# Reading a minibinder's interface with a DUF2799 protein

The starting design was a helical minibinder of 75 residues, set against strands and loops of its target, a DUF2799 domain-containing protein from Sphingopyxis. All structures and outcomes here were computed, and none was confirmed by experiment.

Target sequence: MRLVMTVIVPIAAALWASNPAPAQAPAPFDGSWMSCDTYQGAEICEYKMLAQRGDRLCGVQRYFATNAYYEQRFVGKVNANVAHIEKICGDPGSETDTYCSGRAPSGAAKVGWQAIDRKLGLCGGRLVEGGRDFHSCTSEGRHLGMPRADELGEQGPGPEDRAWLTSCAGGAE

Starting binder: QEDTLEEVLKKYPKEIEEVLKEIRKDKNLLKKIKKNLKKGKYFKAYMKIRKLARELGYRNPKIVMAVFNLLLAEV

In silico complex, binder last:
């Protein structure tokens, strides 16, 4: 018995537009997130590029101010709209005590992952960063997070970062 | 503890000089960097400098930040 789906109108395209309402995609954290602000006349930006596969999350983040720049890589796990960041590594001048493999200067004292307890929340279409006490989105927190970013051009991840994100999301580190 | 610009210039003088020299040889790149600096688009300007520095083999962000601040001082 063939089912003809004509119950939704106004036009034939409406049948095709009867897709389920956009629920969270299987990888709701996936993509680019960016926020910039101005402090004392100087631009300050934070950027995250996230790759999610199942409950695994990998990220690259960048922080820029006129006196500081750092890049970090991190790995975590997702449960619903909360991601638990379990380990991080960075570049010189970052807040971590360790360098990512392949980025360390000669003679670096610490190379590899550092354990960390940070959370990311997906709250009202924004990416909210919290500490260990972050349990759920609050009404106050929903508008404070980073929005999704569109095309970023040169501010976006380069080929090296994209390759790492893909590899990391597939299970490599 | 972050190094000052003066300390970074002492540590990496040849690297910083090379990046600056290569930027100044590329008049279109220099113009784009300075345009962004004048507009207060500092992250974009920084990322353009970083791209060139990495092409030269310099991955240390202290070198890139020093070049950024030297060029910012010119605008």

Residues below belong to the binder unless marked as the target's. Helices 4 and 5 supplied most of the interface. Y42, F43, Y46, M65 and F68 gathered around target F64, while K44, M47 and K48 lay along the loop bearing target E154 and Q155. R50, R54 and R59 formed salt bridges in the patch containing target E71 and E160.

Each design was made from the best one so far, called the template, and compared with it. Substitutions carried forward only when their design became the template.

## Around target F64 and T66

Design 1 changed P to S at position 61 and M to R at position 65. Per the model, binding moved sharply downward from the start. P61 had rested on target P92, and M65 on target F64, T66, A68 and Y69. The variant could not be placed reliably, perhaps because a charged arginine suited that aromatic surface poorly.

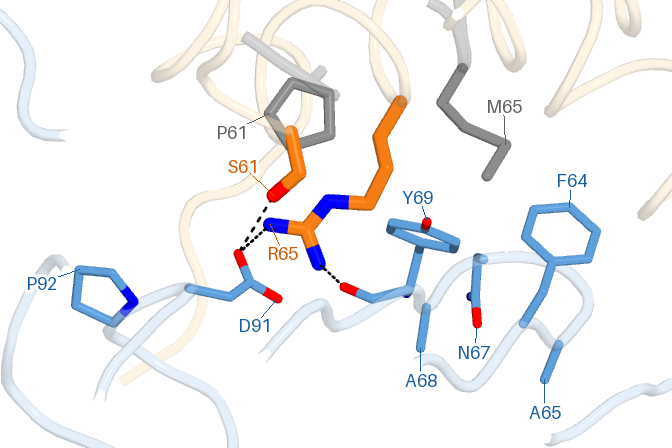
M65R and P61S near target F64, Y69 and P92, with old side chains gray, new ones orange and target residues blue. Each close-up shows one of several predicted models, with close polar atoms joined by dashes; the text follows the consensus of the predictions, so the two can differ.

Design 2 combined E to P at position 2, Y to Q at position 42 and N to Q at position 69. The prediction classed it as strongly affinity-enhancing, and it became the template. Y42 had leaned on target A42, E43, F64 and T66. Q42 kept the backbone hydrogen bond to target E43 and the packing against target E43 and F64, while adding hydrogen bonds to target T66 and the backbone of target E43. An amide can both donate and accept hydrogen bonds, which plausibly suited this polar edge. Position 2 still only grazed the target, and Q69 bonded to the backbone of target T66 as N69 had. Position 42 thus changed most visibly, although its contribution was not isolated.

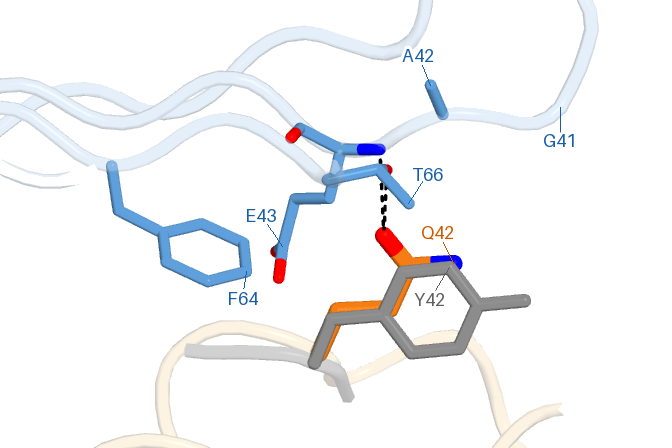
Y42Q beside target E43, F64 and T66.

## The binder's loops and the charged patch

Design 3 changed Q to S at position 1 and N to D at position 60. It produced tighter predicted binding and became the template. S1 brushed target E95, where Q1 had made no lasting contact, and D60 gave up a faint touch on target G93. Nearby, R54 regained its salt bridge to target E71 and moved clear of target R103, while R59 gained a bridge to target D91. The benefit may therefore have come indirectly, through better placed arginines.

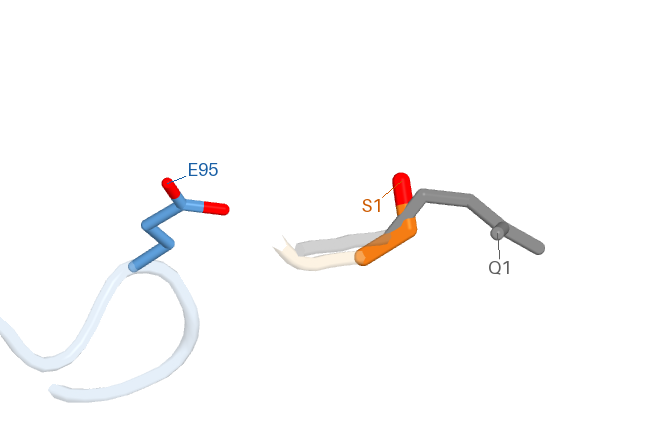
Q1S near target E95.

Design 4 changed G to D at position 40, R to K at position 59 and P to E at position 61. This left the modelled hold on the target much looser. K59 lost the arginine's bridges to target D91 and E160, and R54 lost target E71. E61 stayed on target Y69 but left target P92 and sat near target E71, where like charges probably repelled. Position 40 only skimmed target E43 before and after.

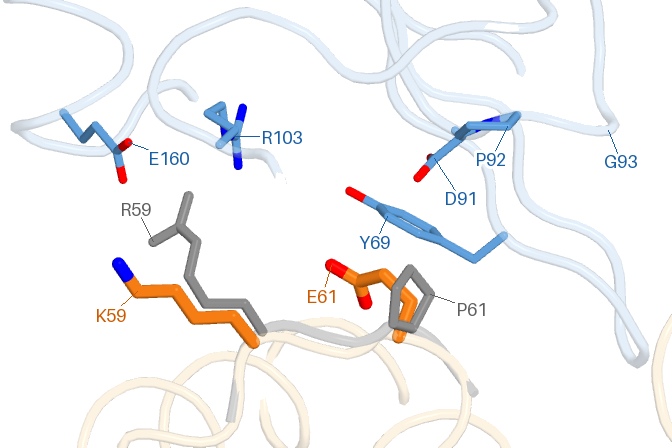
P61E and R59K among target Y69, D91, P92 and E160.

Design 5 changed D to E at position 3 and R to Y at position 59. Predicted recognition of the target was poorer than in the template. E3 escaped the like charge of target E95, but Y59 made no stable contact, and R54 again lost target E71. A neutral ring cannot replace arginine's salt bridges, which likely outweighed any relief at position 3.

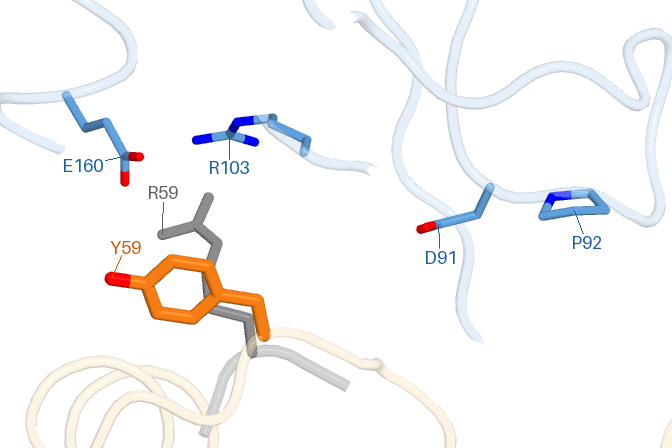
R59Y near target D91, R103 and E160.

## Helix 4 and its flanking loops

Design 6 changed D to E at position 3, Q to V at position 42 and Y to K at position 46. Its computed binding was judged far worse, with no dependable placement on the target. Valine lacks the amide of Q42, and lysine lacks the ring that Y46 had laid against target F64 and Y69. Either loss could have mattered.

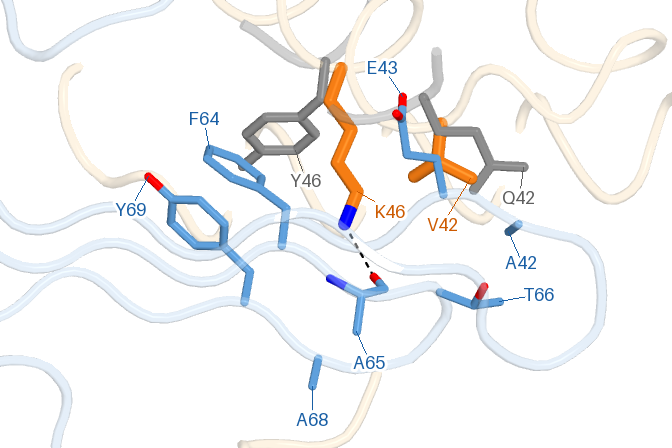
Q42V and Y46K beside target E43, F64, T66 and Y69.

Design 7 changed F to Q at position 43, M to R at position 47 and K to A at position 62. Modelled binding fell steeply, and the bound arrangement became uncertain. F43 had nestled among target M34, C45, Y47, F64 and Q155, a largely nonpolar site that glutamine would probably fill poorly. M47 had touched target R62, which could repel an arginine. K62 had made no regular contact.

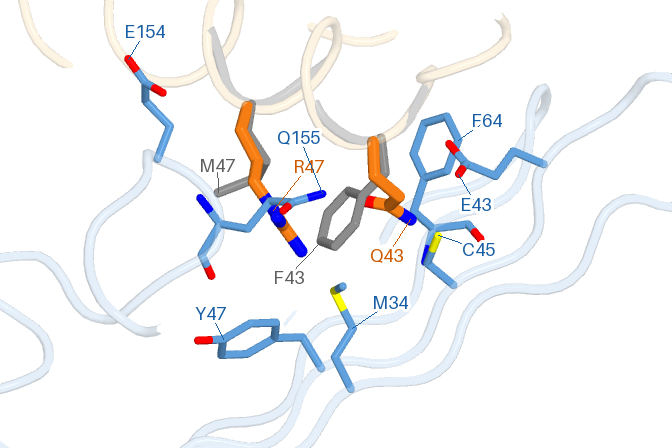
F43Q and M47R, overlaid on the earlier design's pose, near target M34, C45, F64 and Q155.

Design 8 changed K to E at position 48 and R to L at position 59. It was predicted to be affinity-reducing. E48 still touched target E154, but the lysine's salt bridge was gone. L59 lost the bridges to target D91 and E160, and R54 lost target E71, suggesting a cost from weaker charge pairing.

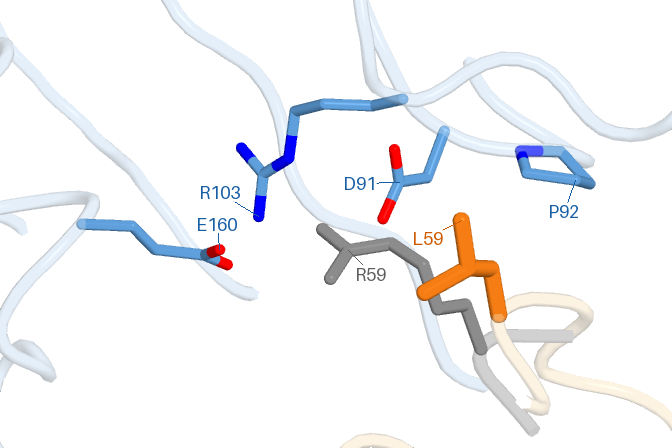
R59L near target D91, P92 and E160.

Design 9 changed P to L at position 2, G to Y at position 40 and M to R at position 47. It produced far looser predicted binding and no trustworthy complex. P2 and G40 had scarcely reached the target, whereas M47 had lain against target R62, Y69, E154 and Q155. Arginine at 47 was again a suspect, though replacing a flexible glycine might also have strained the loop.

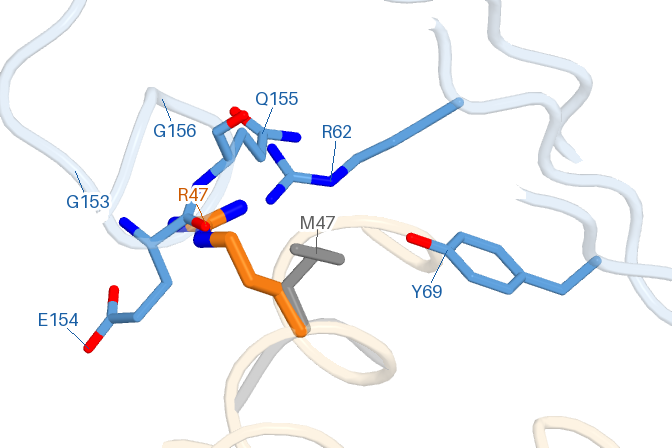
M47R, overlaid on the earlier design's pose, among target R62, Y69, E154 and Q155.

Design 10 changed M to Y at position 47 and R to A at position 54. The computed hold became much looser. Y47 kept the methionine's partners except target Y69, but A54 lost the bridges to target E71 and E160. R59 also parted from target D91, and P61 from target P92, hinting that these neighboring contacts supported one another.

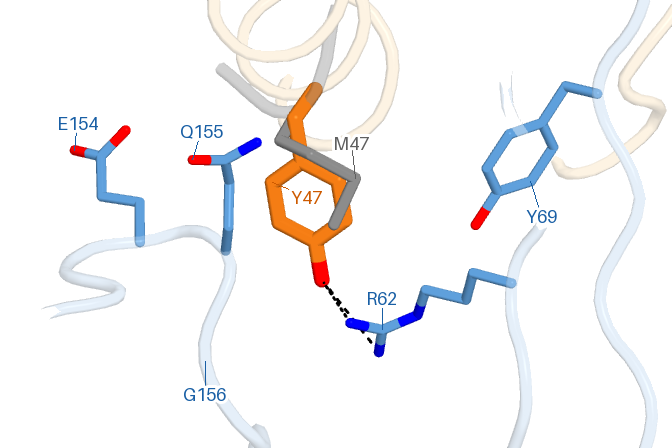
M47Y among target R62, Y69, E154 and Q155.

Design 11 changed K to Y at position 41 and K to Q at position 44. Predicted recognition was far poorer, and the binder's position was unresolved. K41 had only brushed target E43, and K44 had rested on target Q155. These modest contacts did not explain so large a drop.

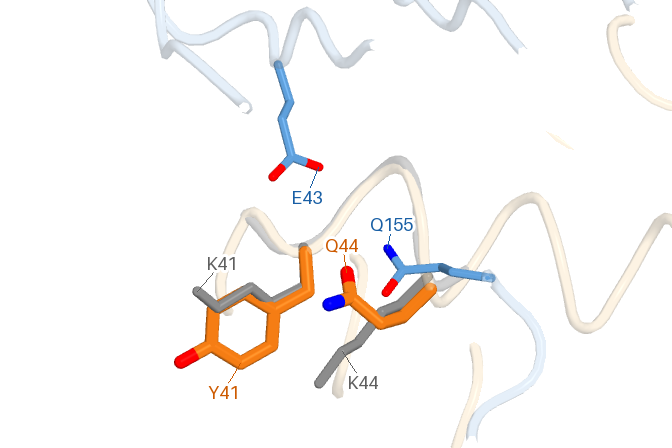
K44Q and K41Y, overlaid on the earlier design's pose, near target E43 and Q155.

Design 12 changed K to N at position 44 and R to K at position 50. Its modelled binding was judged far worse. N44 traded packing on target Q155 for a hydrogen bond, and K50 kept the arginine's contacts, including the bridge to target E71. The losses lay elsewhere: M47 left target R62 and Q155, and R59 left target D91. Mild substitutions had apparently unsettled other parts of the interface.

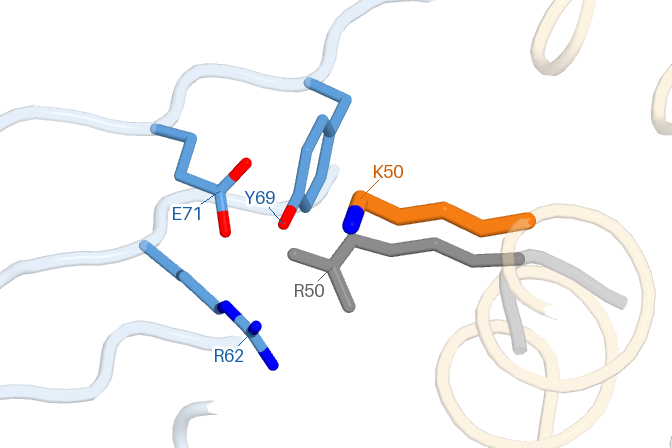
R50K beside target R62, Y69 and E71.

Design 13 changed Q to S at position 42 and K to L at position 44. Per the model, binding moved far downward. S42 kept its backbone bond to target E43 and its contact with target F64 but lost glutamine's other hydrogen bonds, probably for lack of reach. L44 still lay on target Q155, although M47 lost that contact, R54 lost target E71 and P61 lost target P92.

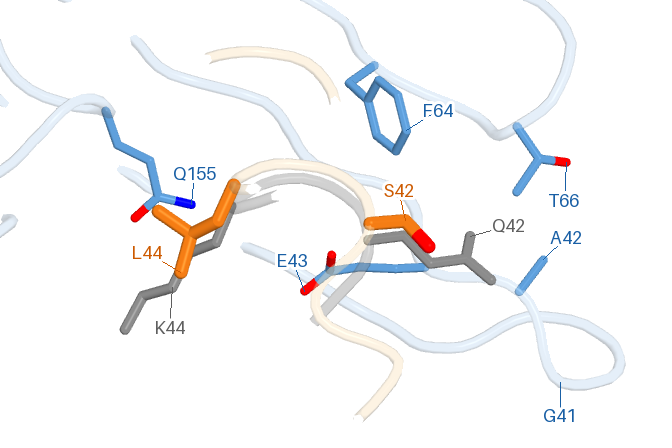
Q42S and K44L near target E43, F64, T66 and Q155.

Design 14 changed G to N at position 40 and R to G at position 50. The prediction classed it as strongly affinity-reducing and gave no reliable bound structure. G40 had hardly touched the target, but R50 had leaned on target Y69 and bridged to target E71. Glycine could do neither and may also have destabilized helix 4.

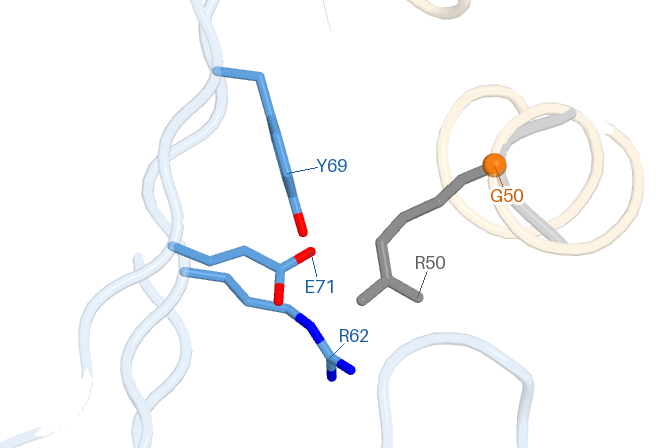
R50G, overlaid on the earlier design's pose, beside target R62, Y69 and E71.

## Helix 5 and the surrounding fold

Design 15 changed K to A at position 62, M to R at position 65 and Q to V at position 69. The expected hold was much looser, with no clear docking arrangement. K62 had lacked a consistent partner, but M65 had covered target F64, T66, N67 and A68, and Q69 had bonded to the backbone of target T66. Putting charge at a packing site and a nonpolar group at a hydrogen bonding site probably mismatched both.

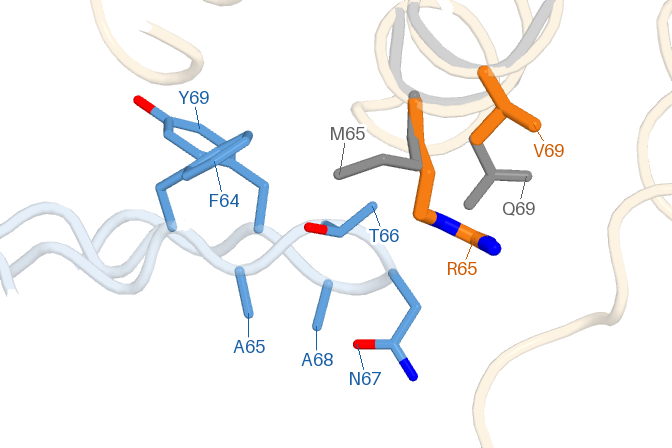
M65R and Q69V, overlaid on the earlier design's pose, near target F64, T66 and A68.

Design 16 changed I to V at positions 16 and 33 and R to Y at position 59. Predicted recognition was poorer than in the template. Positions 16 and 33 had no lasting target contact before or after. Y59 merely grazed target P92 in place of the arginine's bridges, and R54 lost target E71, as in every design that replaced R59. That repetition suggested the two arginines worked together.

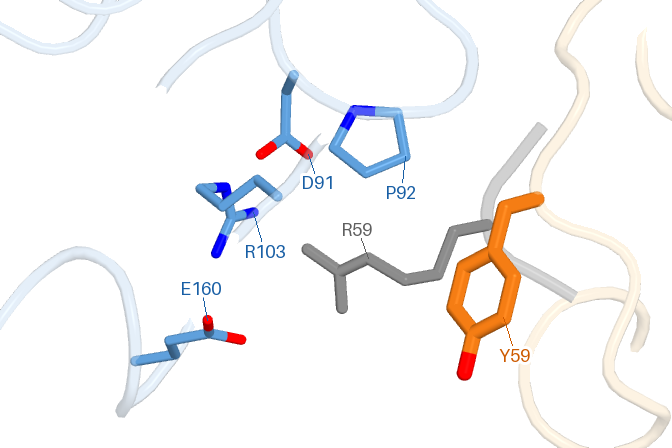
R59Y near target D91, P92 and E160.

Design 17 changed F to L at position 43, K to Q at position 44 and P to I at position 61. Its computed binding was judged far worse, and no convincing placement emerged. Leucine may have underfilled the site of F43 beside target M34, C45 and F64. However, K44 had touched target Q155, and P61 target Y69 and P92, so the cause could not be assigned.

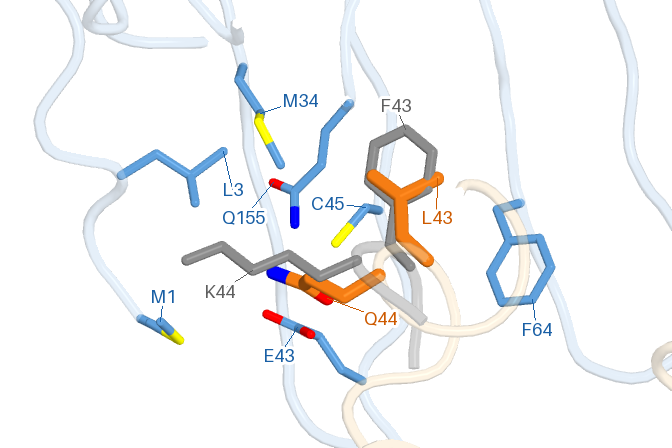
F43L and K44Q near target M34, C45, F64 and Q155.

## What the target wanted from a binder

The best design overall was design 3, predicted to bind far better than the start. It carried P2, Q42 and Q69 from design 2, together with S1 and D60.

Final binder: SPDTLEEVLKKYPKEIEEVLKEIRKDKNLLKKIKKNLKKGKQFKAYMKIRKLARELGYRDPKIVMAVFQLLLAEV

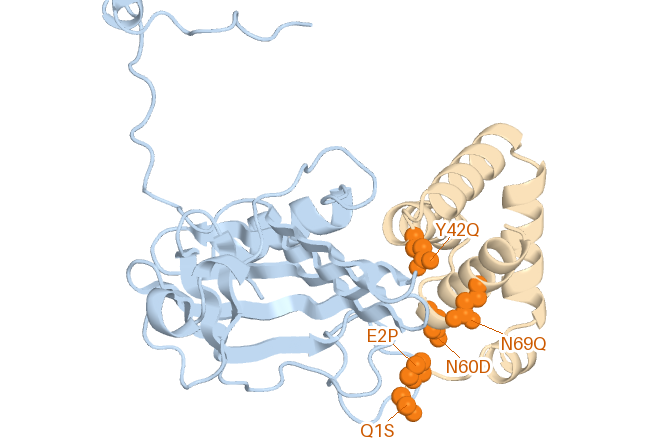
The final complex, with the target pale blue, the binder pale orange and side chains that differ from the start as orange spheres.

Because every design combined substitutions, preferences at single positions remained inferences. The predictions favored aromatic and nonpolar side chains around target F64 and Y69, supplied by F43, Y46, M47, P61, M65 and the never varied F68. At the polar edge, they favored glutamine at 42 to hydrogen bond with target G41, E43 and T66, accompanied by an amide at 69. They also favored arginines at 50, 54 and 59 facing the acidic group of target E71, D91 and E160, and lysines at 44 and 48 beside target Q155 and E154.

The predictions argued against positive charge at 46, 47 or 65, acids at 48 or 61, smaller side chains at 42 or 43, and changes to the loop residues G40 and K41. They also disfavored every design that replaced an interface arginine, even with lysine.